Student: This site on the putative uridine kinase C227.14 from Schizosaccharomyces pombe mixes greasy leucines with acidic and basic side chains. How can one nanobody suit all three?

The target is: MALQVDAPDVSSYDELYNRAVELLKHQQRVLIGLAGGPGSGKSTLCAILAKAWNERFGSEIVKIIPMDGFHYSLEELDRFDNPEKARALRGAEWTFDADLFYSLVRLMKKITDRELYAPSFDHAIGDPVVDDICVEPKNRILIFEGNYLLLNKPPWSDACKLYDIKAYLPVEHSVARARVAHRHLVSGLCATEEEAIERTDRNDMINLTFVEKNMVTPDIVLQQLRLKTVKTSSL

The starting nanobody is: QWQLVESGGGLVQAGGSLRLSCTASGFTFSRYYMGWYRQTAGNEREWVAFITWGGKTTYADSVKGRFTISRDNAKNTVYLQMNSLKPEDTAVYYCAAVPYPGDYDYWGQGTPVTVSS

Folding the sequences together gives this model.
Amino acid sequence: MALQVDAPDVSSYDELYNRAVELLKHQQRVLIGLAGGPGSGKSTLCAILAKAWNERFGSEIVKIIPMDGFHYSLEELDRFDNPEKARALRGAEWTFDADLFYSLVRLMKKITDRELYAPSFDHAIGDPVVDDICVEPKNRILIFEGNYLLLNKPPWSDACKLYDIKAYLPVEHSVARARVAHRHLVSGLCATEEEAIERTDRNDMINLTFVEKNMVTPDIVLQQLRLKTVKTSSL
Amino acid sequence: QWQLVESGGGLVQAGGSLRLSCTASGFTFSRYYMGWYRQTAGNEREWVAFITWGGKTTYADSVKGRFTISRDNAKNTVYLQMNSLKPEDTAVYYCAAVPYPGDYDYWGQGTPVTVSS
């Protein structure tokens, strides 16, 4: 008798996979810009896809580069005209170093034959970590993921000209609101559910709406991740 | 205007050393990888070394263990310390900001290095 467990259904993303693999026949590196607003689940999706696709290839062909590493540091935000506002609204588009992000996308597009590095974000310290993500020549599919990757505003829009595939993960506002509020509670950013919801409405939902109203047309619109039941003997 | 000015080249005997410098202006130096390339007549430019924003370094196999790239962000300067030089290292050496500021590649005049046997 086989046990049944739920597992992510990655087959819904075969179109994205197939487009990337086809491009690899003709170029060393494929850049995917994967955008989604706050609460869309883009980071979780990217992690699941990278794992599944790397297992399928038998090597680390996929590397994820989160936009989170391009937050201005807390020290940099403290040098803004209104540091309290900058800290309170961290996550808004203008609290990211978009010029540095665009420089990285240009770098990764142009140079494919040696080790390169990208910053990450350490949630425990609440700040970026310089040179934390190593990108190697074997990483032929780079998935950039973040809120503003498809934003129709320079330099974000200039980076869009460099992605081989522009992908967008939409989310219903009620689902996003619930997810983000829960994350604020679990992370300790907010002490109560009421505080978490208020912060979500004041900051994250505004950022979600901003993305939705100001993005370039994606090449592919992704579905929310679903689970499917599998038998343990097939694992 | 962006400007990259290389210096420190010259004639040296095989086994000798030289230190190249490159001073940058007109862009936010600390936000770019800096690198060294070299070129012999009739050939394409060859990558030599990179240094990241945070100071991590990578080298071409042909120079690894002999050359050291470093940077001084306060002086907007990148260096290439070249030791145990070989005649094969003879080239014009160029520094670069990678990716270049703006929409096009920029190369200075370079600094020539000649290694005699």
């Amino acid at each position: 008798m086989a046990l049944q467990v739920d597992a992510p259904d990655v087959s819904s993303y075969d179109e994205l996979y197939n487009r990337a693999v086809e491009l690899l026949k003709h170029q060393q590196r494929v850049l995917i810009g994967l955008a989604g607003g706050p609460g869309s689940g883009k980071s979780t999706l990217c992690a699941i896809l990278a794992k599944a696709w790397n297992e399928r290839f038998g090597s680390e062909i996929v590397k994820i580069i989160p936009m989170d590493g391009f937050h201005y540091s807390l020290e940099e935000l403290d040098r803004f005209d209104n540091p309290e506002k900058a800290r309170a609204l961290r996550g808004a588009e203008w609290t990211f170093d978009a010029d540095l992000f665009y420089s990285l996308v240009r770098l990764m597009k142009k140079i494919t034959d040696r080790e390169l590095y990208a910053p990450s974000f350490d949630h425990a310290i609440g700040d970026p970590v310089v040179d934390d993500i190593c990108v190697e020549p074997k990483n032929r599919i780079l998935i950039f993921e973040g809120n503003y990757l498809l934003l129709n505003k320079p330099p974000w829009s200039d980076a869009c000209k460099l992605y081989d595939i522009k992908a967008y993960l939409p989310v219903e506002h009620s689902v996003a609101r619930a997810r983000v509020a829960h994350r604020h509670l679990v992370s300790g950013l907010c002490a109560t559910e009421e505080e978490a919801i208020e912060r979500t409405d004041r900051n994250d939902m505004i950022n979600l709406t901003f993305v939705e109203k100001n993005m370039v047309t994606p090449d592919i619109v992704l579905q929310q991740l679903r689970l499917k039941t599998v038998k343990t003997s097939s694992l | 205007q962006w400007q990259l000015v290389e210096s420190g080249g010259g004639l040296v005997q095989a086994g000798g050393s030289l230190r190249l410098s490159c001073t940058a202006s007109g862009f936010t130096f600390s936000r770019y990888y800096m690198g060294w390339y070299r070129q012999t007549a009739g050939n394409e430019r060859e990558w030599v070394a990179f240094i990241t924003w945070g100071g991590k370094t990578t080298y071409a196999d042909s120079v690894k263990g002999r050359f050291t790239i470093s940077r001084d962000n306060a002086k907007n300067t990148v260096y290439l310390q070249m030791n145990s030089l070989k005649p094969e290292d003879t080239a014009v050496y160029y520094c670069a900001a990678v990716p270049y500021p703006g929409d096009y590649d920029y190369w200075g005049q370079g600094t020539p290095v000649t290694v005699s046997s």

Tutor: We can follow that step by step, comparing each variant with the template, our best design so far. All structures and binding effects here are predicted, not measured. Numbering runs sequentially along each chain, rather than by an antibody scheme.

Student: We begin with Y33F and W53F. In CDR1, Tyr33 touches target Leu107 and Leu116 and hydrogen-bonds to the Tyr117 backbone. In CDR2, Trp53 rests on target Leu100, Leu104 and Pro119. Gain, loss, or wash?

Tutor: A large predicted loss, with no reliable placement of the binder. Removing the Tyr33 hydroxyl may cost an anchoring hydrogen bond, but the paired edits leave that uncertain.

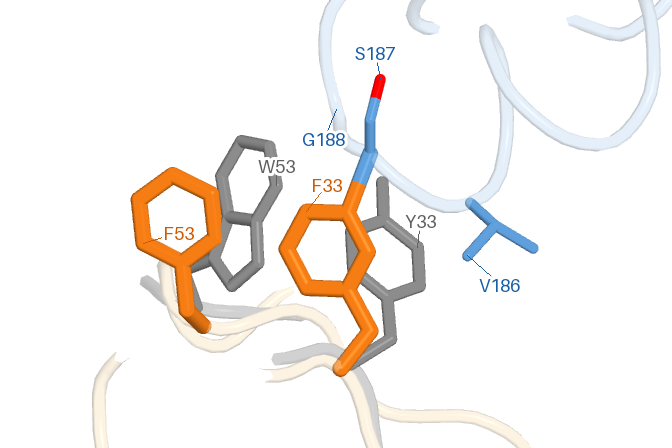
Y33F and W53F, with the old binder laid onto the new pose, showing old side chains in gray, new ones in orange and target Val186, Ser187 and Gly188 in blue. In every panel, a dashed line is a polar contact in that particular model; the discussion ignores those that don't recur across predictions.

Student: Next come T58I, V98I and P101E. Thr58 in CDR2 grazes target Glu115. In CDR3, Val98 grazes target Leu107 and Ile111, while Pro101 has no lasting partner. Do these undermine the template?

Tutor: No, the variant is predicted to keep pace, so the template stays. Ile58 meets target Arg114, Glu115 and Tyr117, Ile98 meets target Leu107, and Glu101 meets target Lys110. However, binder Pro99 leaves target Leu107 and binder Tyr100 loses its backbone bond to target Arg106, perhaps cancelling the added packing.

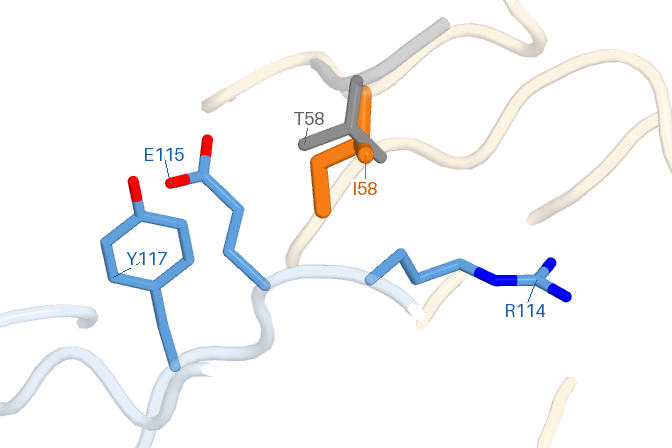
T58I beside target Arg114, Glu115 and Tyr117.

Student: Suppose T58I and V98I come with Y104F instead, at a CDR3 position without stable contact. Should we expect improvement?

Tutor: Yes, a large improvement is expected, and all three enter the template. Ile58 lies against target Glu115 and Tyr117, and Ile98 against target Leu107, although binder Arg31 loses its salt bridge to target Glu76. The isoleucines plausibly fill space better. Phe104 finds no partner, but no edit's share is isolated.

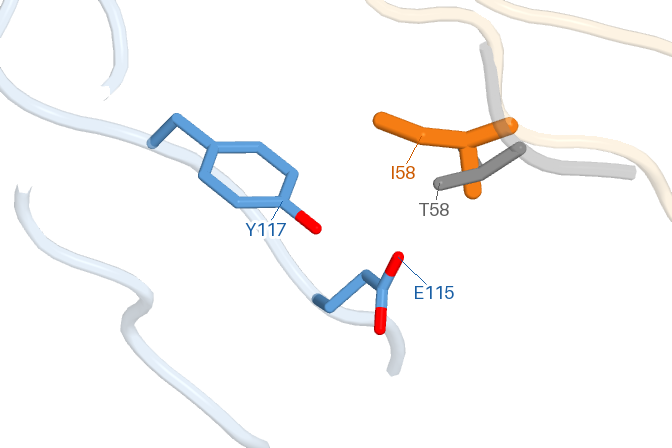
T58I beside target Glu115 and Tyr117.

Student: Trp53 now covers target Phe70, Leu100, Leu104 and Pro119. Would W53M disrupt binding?

Tutor: No, predicted binding looks undisturbed, and the template stands. Methionine only brushes target Leu100, Leu104 and Asp131. Salt bridges from binder Arg31 to target Glu76 and binder Asp103 to target Arg106 may compensate.

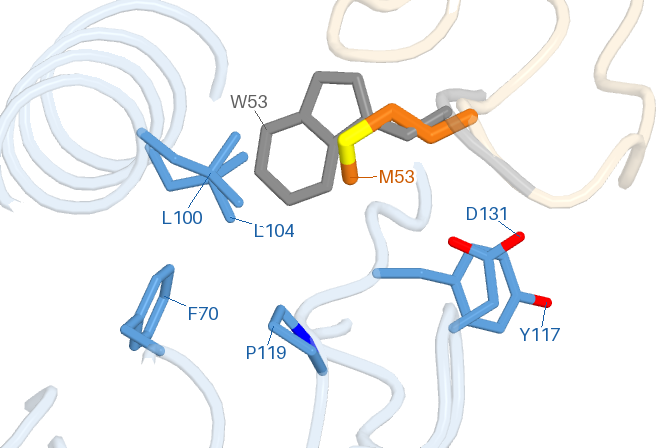
W53M among target Phe70, Leu100, Leu104, Tyr117, Pro119 and Asp131.

Student: Tyr100 in CDR3 makes just a backbone hydrogen bond to target Arg106. A quick check on Y100E: gain, loss, or wash?

Tutor: A predicted gain, so it joins the template. Glu100 keeps that bond and adds salt bridges to target Arg106 and Lys110. Its negative charge probably suits these two basic residues, one helical turn apart.

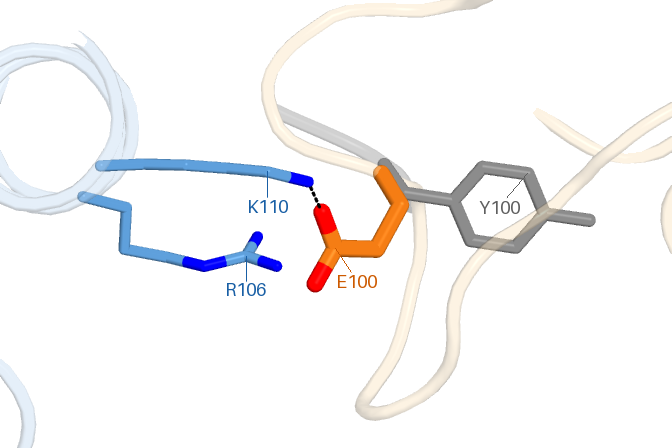
Y100E beside target Arg106 and Lys110.

Student: Now take S30R, F50Y, W53F and F104Y. Ser30 in CDR1 and Phe104 lack steady partners. Phe50 in CDR2 touches target Ile111, Arg114 and Leu116, and Trp53 touches target Leu100 and Leu104. Does this set undermine the template?

Tutor: No, it keeps pace in the predictions and is not adopted. Both rings keep their partners, Tyr50 adds a hydrogen bond to target Arg114, and binder Arg30 and Arg31 pair with target Asp97 and Asp99. Binder Thr52 loses packing against target Asp131, which may offset these additions.

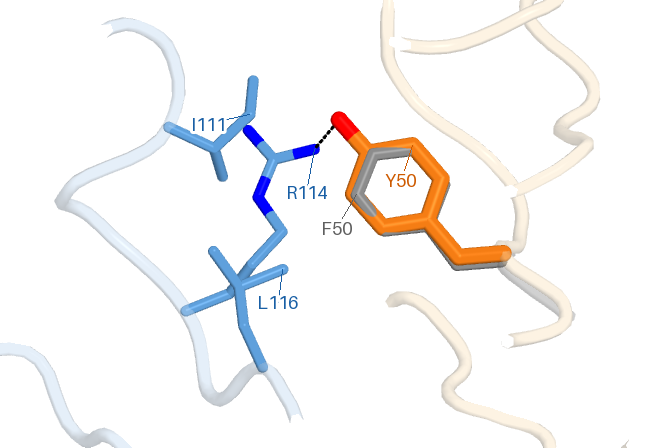
F50Y beside target Ile111, Arg114 and Leu116.

Student: If we introduce W53F over those same leucines, with F104W at the unengaged CDR3 position, should the binder improve?

Tutor: No, expect a slight decline. Phe53 still covers target Leu100 and Leu104, and Trp104 stays unengaged. Binder Pro99 slips off target Ser103, though the contacts offer no clear explanation.

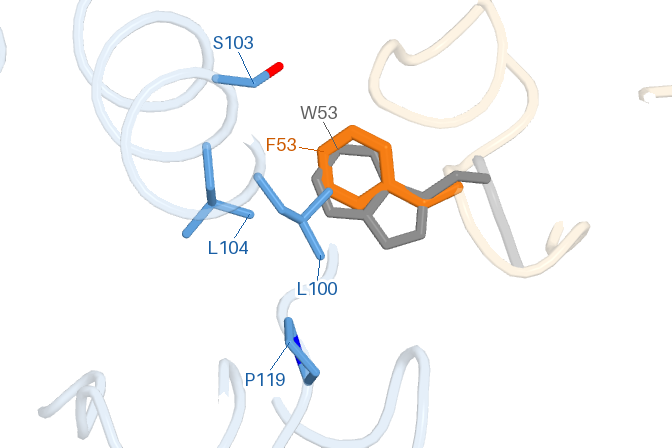
W53F beside target Leu100, Ser103, Leu104 and Pro119.

Student: Neither Ser30 nor CDR3's Tyr106 holds on to the target. Would S30R with Y106H disrupt binding?

Tutor: No, modelled binding is about the same, so the template stays. Neither new side chain finds a steady partner, which may be why.

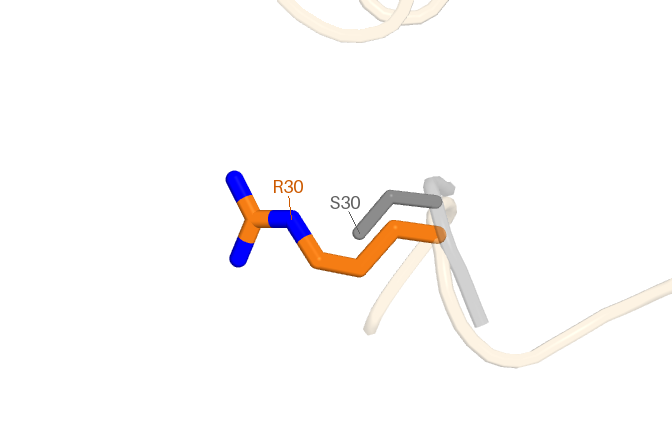
S30R, with no target residue close enough to draw.

Student: What about F50W with F104Y? Phe50 sits against target Ile111, Arg114 and Leu116, while Phe104 remains free. Gain, loss, or wash?

Tutor: A large predicted loss. Trp50 keeps the same neighbours, but binder Thr52, Ile58 and Ile98 lose packing against target Asp131, Tyr117 and Leu107, respectively. The bulkier ring may prop the surfaces apart, though F104Y could contribute.

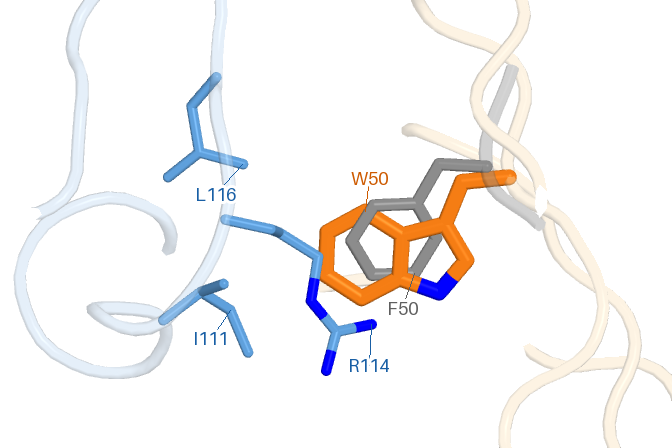
F50W beside target Ile111, Arg114 and Leu116.

Student: Does S30R alone, replacing that partnerless serine, undermine the template?

Tutor: No, it is predicted to keep pace, without being adopted. Arg30 forms salt bridges with target Glu76 and Asp97. Charges must shed water to pair, which may consume the benefit.

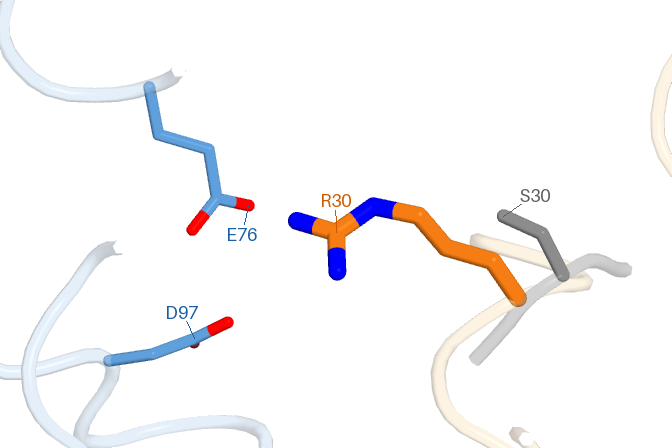
S30R beside target Glu76 and Asp97.

Student: Suppose we combine S30R, W53F and Y106H, changing two unengaged residues and the ring over target Leu100 and Leu104. Should we expect improvement?

Tutor: Yes, improvement is expected, and the trio enters the template. Arg30 bridges to target Glu76 and Asp97, Phe53 keeps both leucines, and His106 has no steady contact. Binder Arg31 also pairs with target Asp99. S30R with Y106H is neutral, so W53F seems to help in this setting, perhaps by letting the arginines settle. Its other appearances bring no gain.

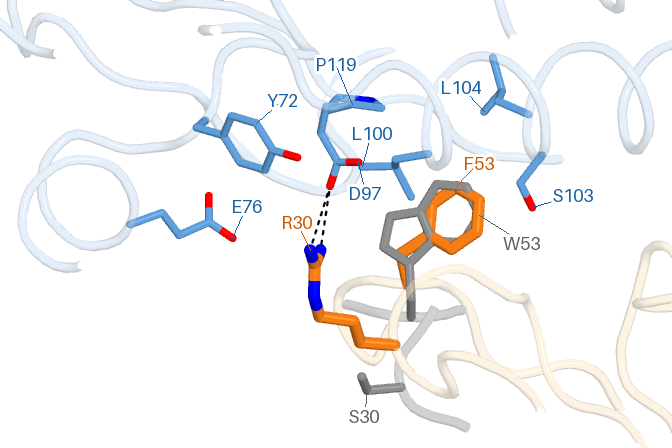
W53F and S30R with target residues including Glu76, Asp97, Leu100 and Leu104.

Student: Ile58 rests on target Glu115 and Tyr117, and Phe104 still has no partner. Would I58H with F104Y disrupt binding?

Tutor: Yes, predicted binding weakens. His58 shifts to target Arg114, and Tyr104 stays free. Binder Thr52 loses packing against target Tyr117 and Asp131, and binder Phe50 leaves target Ile111. The polar ring may unseat CDR2.

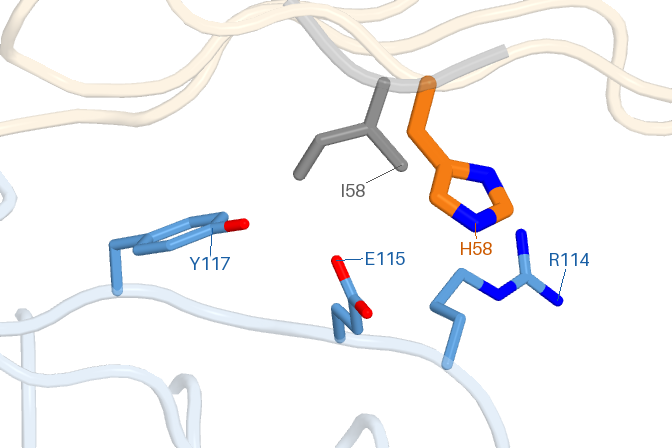
I58H beside target Arg114, Glu115 and Tyr117.

Student: From the same starting contacts, try I58Y with F104Y. Gain, loss, or wash?

Tutor: A predicted loss. Tyr58 reaches target Arg114 and Glu115 but misses Tyr117, while binder Tyr104 stays free and binder Thr52 again loses its packing. A flat ring probably fits less well than branched isoleucine.

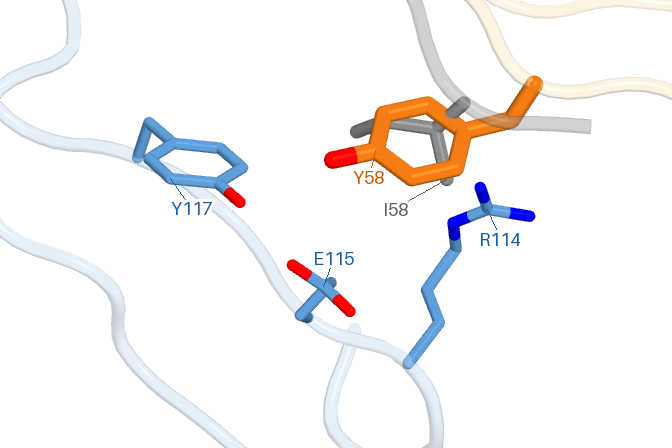
I58Y beside target Arg114, Glu115 and Tyr117.

Student: Does I58Q alone undermine what isoleucine does against target Glu115 and Tyr117?

Tutor: Yes, the prediction is worse. Gln58 hydrogen-bonds to the backbone of target Glu115 but gives up Tyr117, and binder Phe50 and Thr52 lose packing too. All three replacements forfeit target Tyr117, suggesting that this nonpolar contact matters more than a new hydrogen bond.

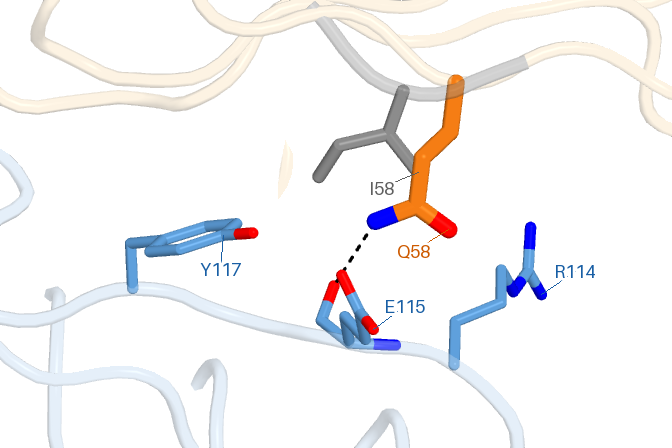
I58Q beside target Arg114, Glu115 and Tyr117.

Student: Which design comes out best?

Tutor: The template carrying S30R, W53F, T58I, V98I, Y100E, Y104F and Y106H. It is predicted to be far better than the start, with a confidently modelled interface.

Its sequence is: QWQLVESGGGLVQAGGSLRLSCTASGFTFRRYYMGWYRQTAGNEREWVAFITFGGKTIYADSVKGRFTISRDNAKNTVYLQMNSLKPEDTAVYYCAAIPEPGDFDHWGQGTPVTVSS

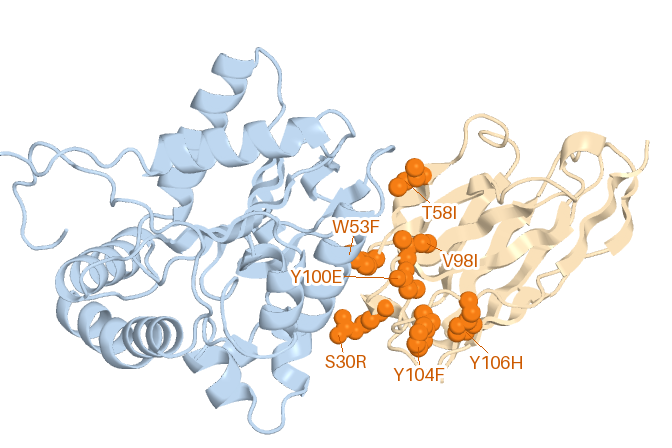
The whole final complex, with the target pale blue, the binder pale orange and side chains that differ from the start as orange spheres.

Student: So what does this target want from a binder?

Tutor: The predictions favor a snug nonpolar centre with matching charges on either side. In the centre, binder Tyr33, Phe50, Ile98 and Pro99 together cover target Leu107, Ile111 and Leu116, with Tyr33 also bonding to the target's Tyr117 backbone. Binder Ile58 and Thr52 hold that same tyrosine. Position 53 takes a hydrophobic side chain over target Leu100 and Leu104, with some latitude in size.

On one side, binder Glu100 suits the target's basic Arg106 and Lys110. On the other, binder Arg30 and Arg31 face target Glu76, Asp97 and Asp99, although adding Arg30 alone changes little.

The predictions argue against rings or glutamine at binder position 58 and, less certainly because those edits come in pairs, against tryptophan at 50 or removing the hydroxyl at 33. They favor new polar contacts that leave the existing packing intact.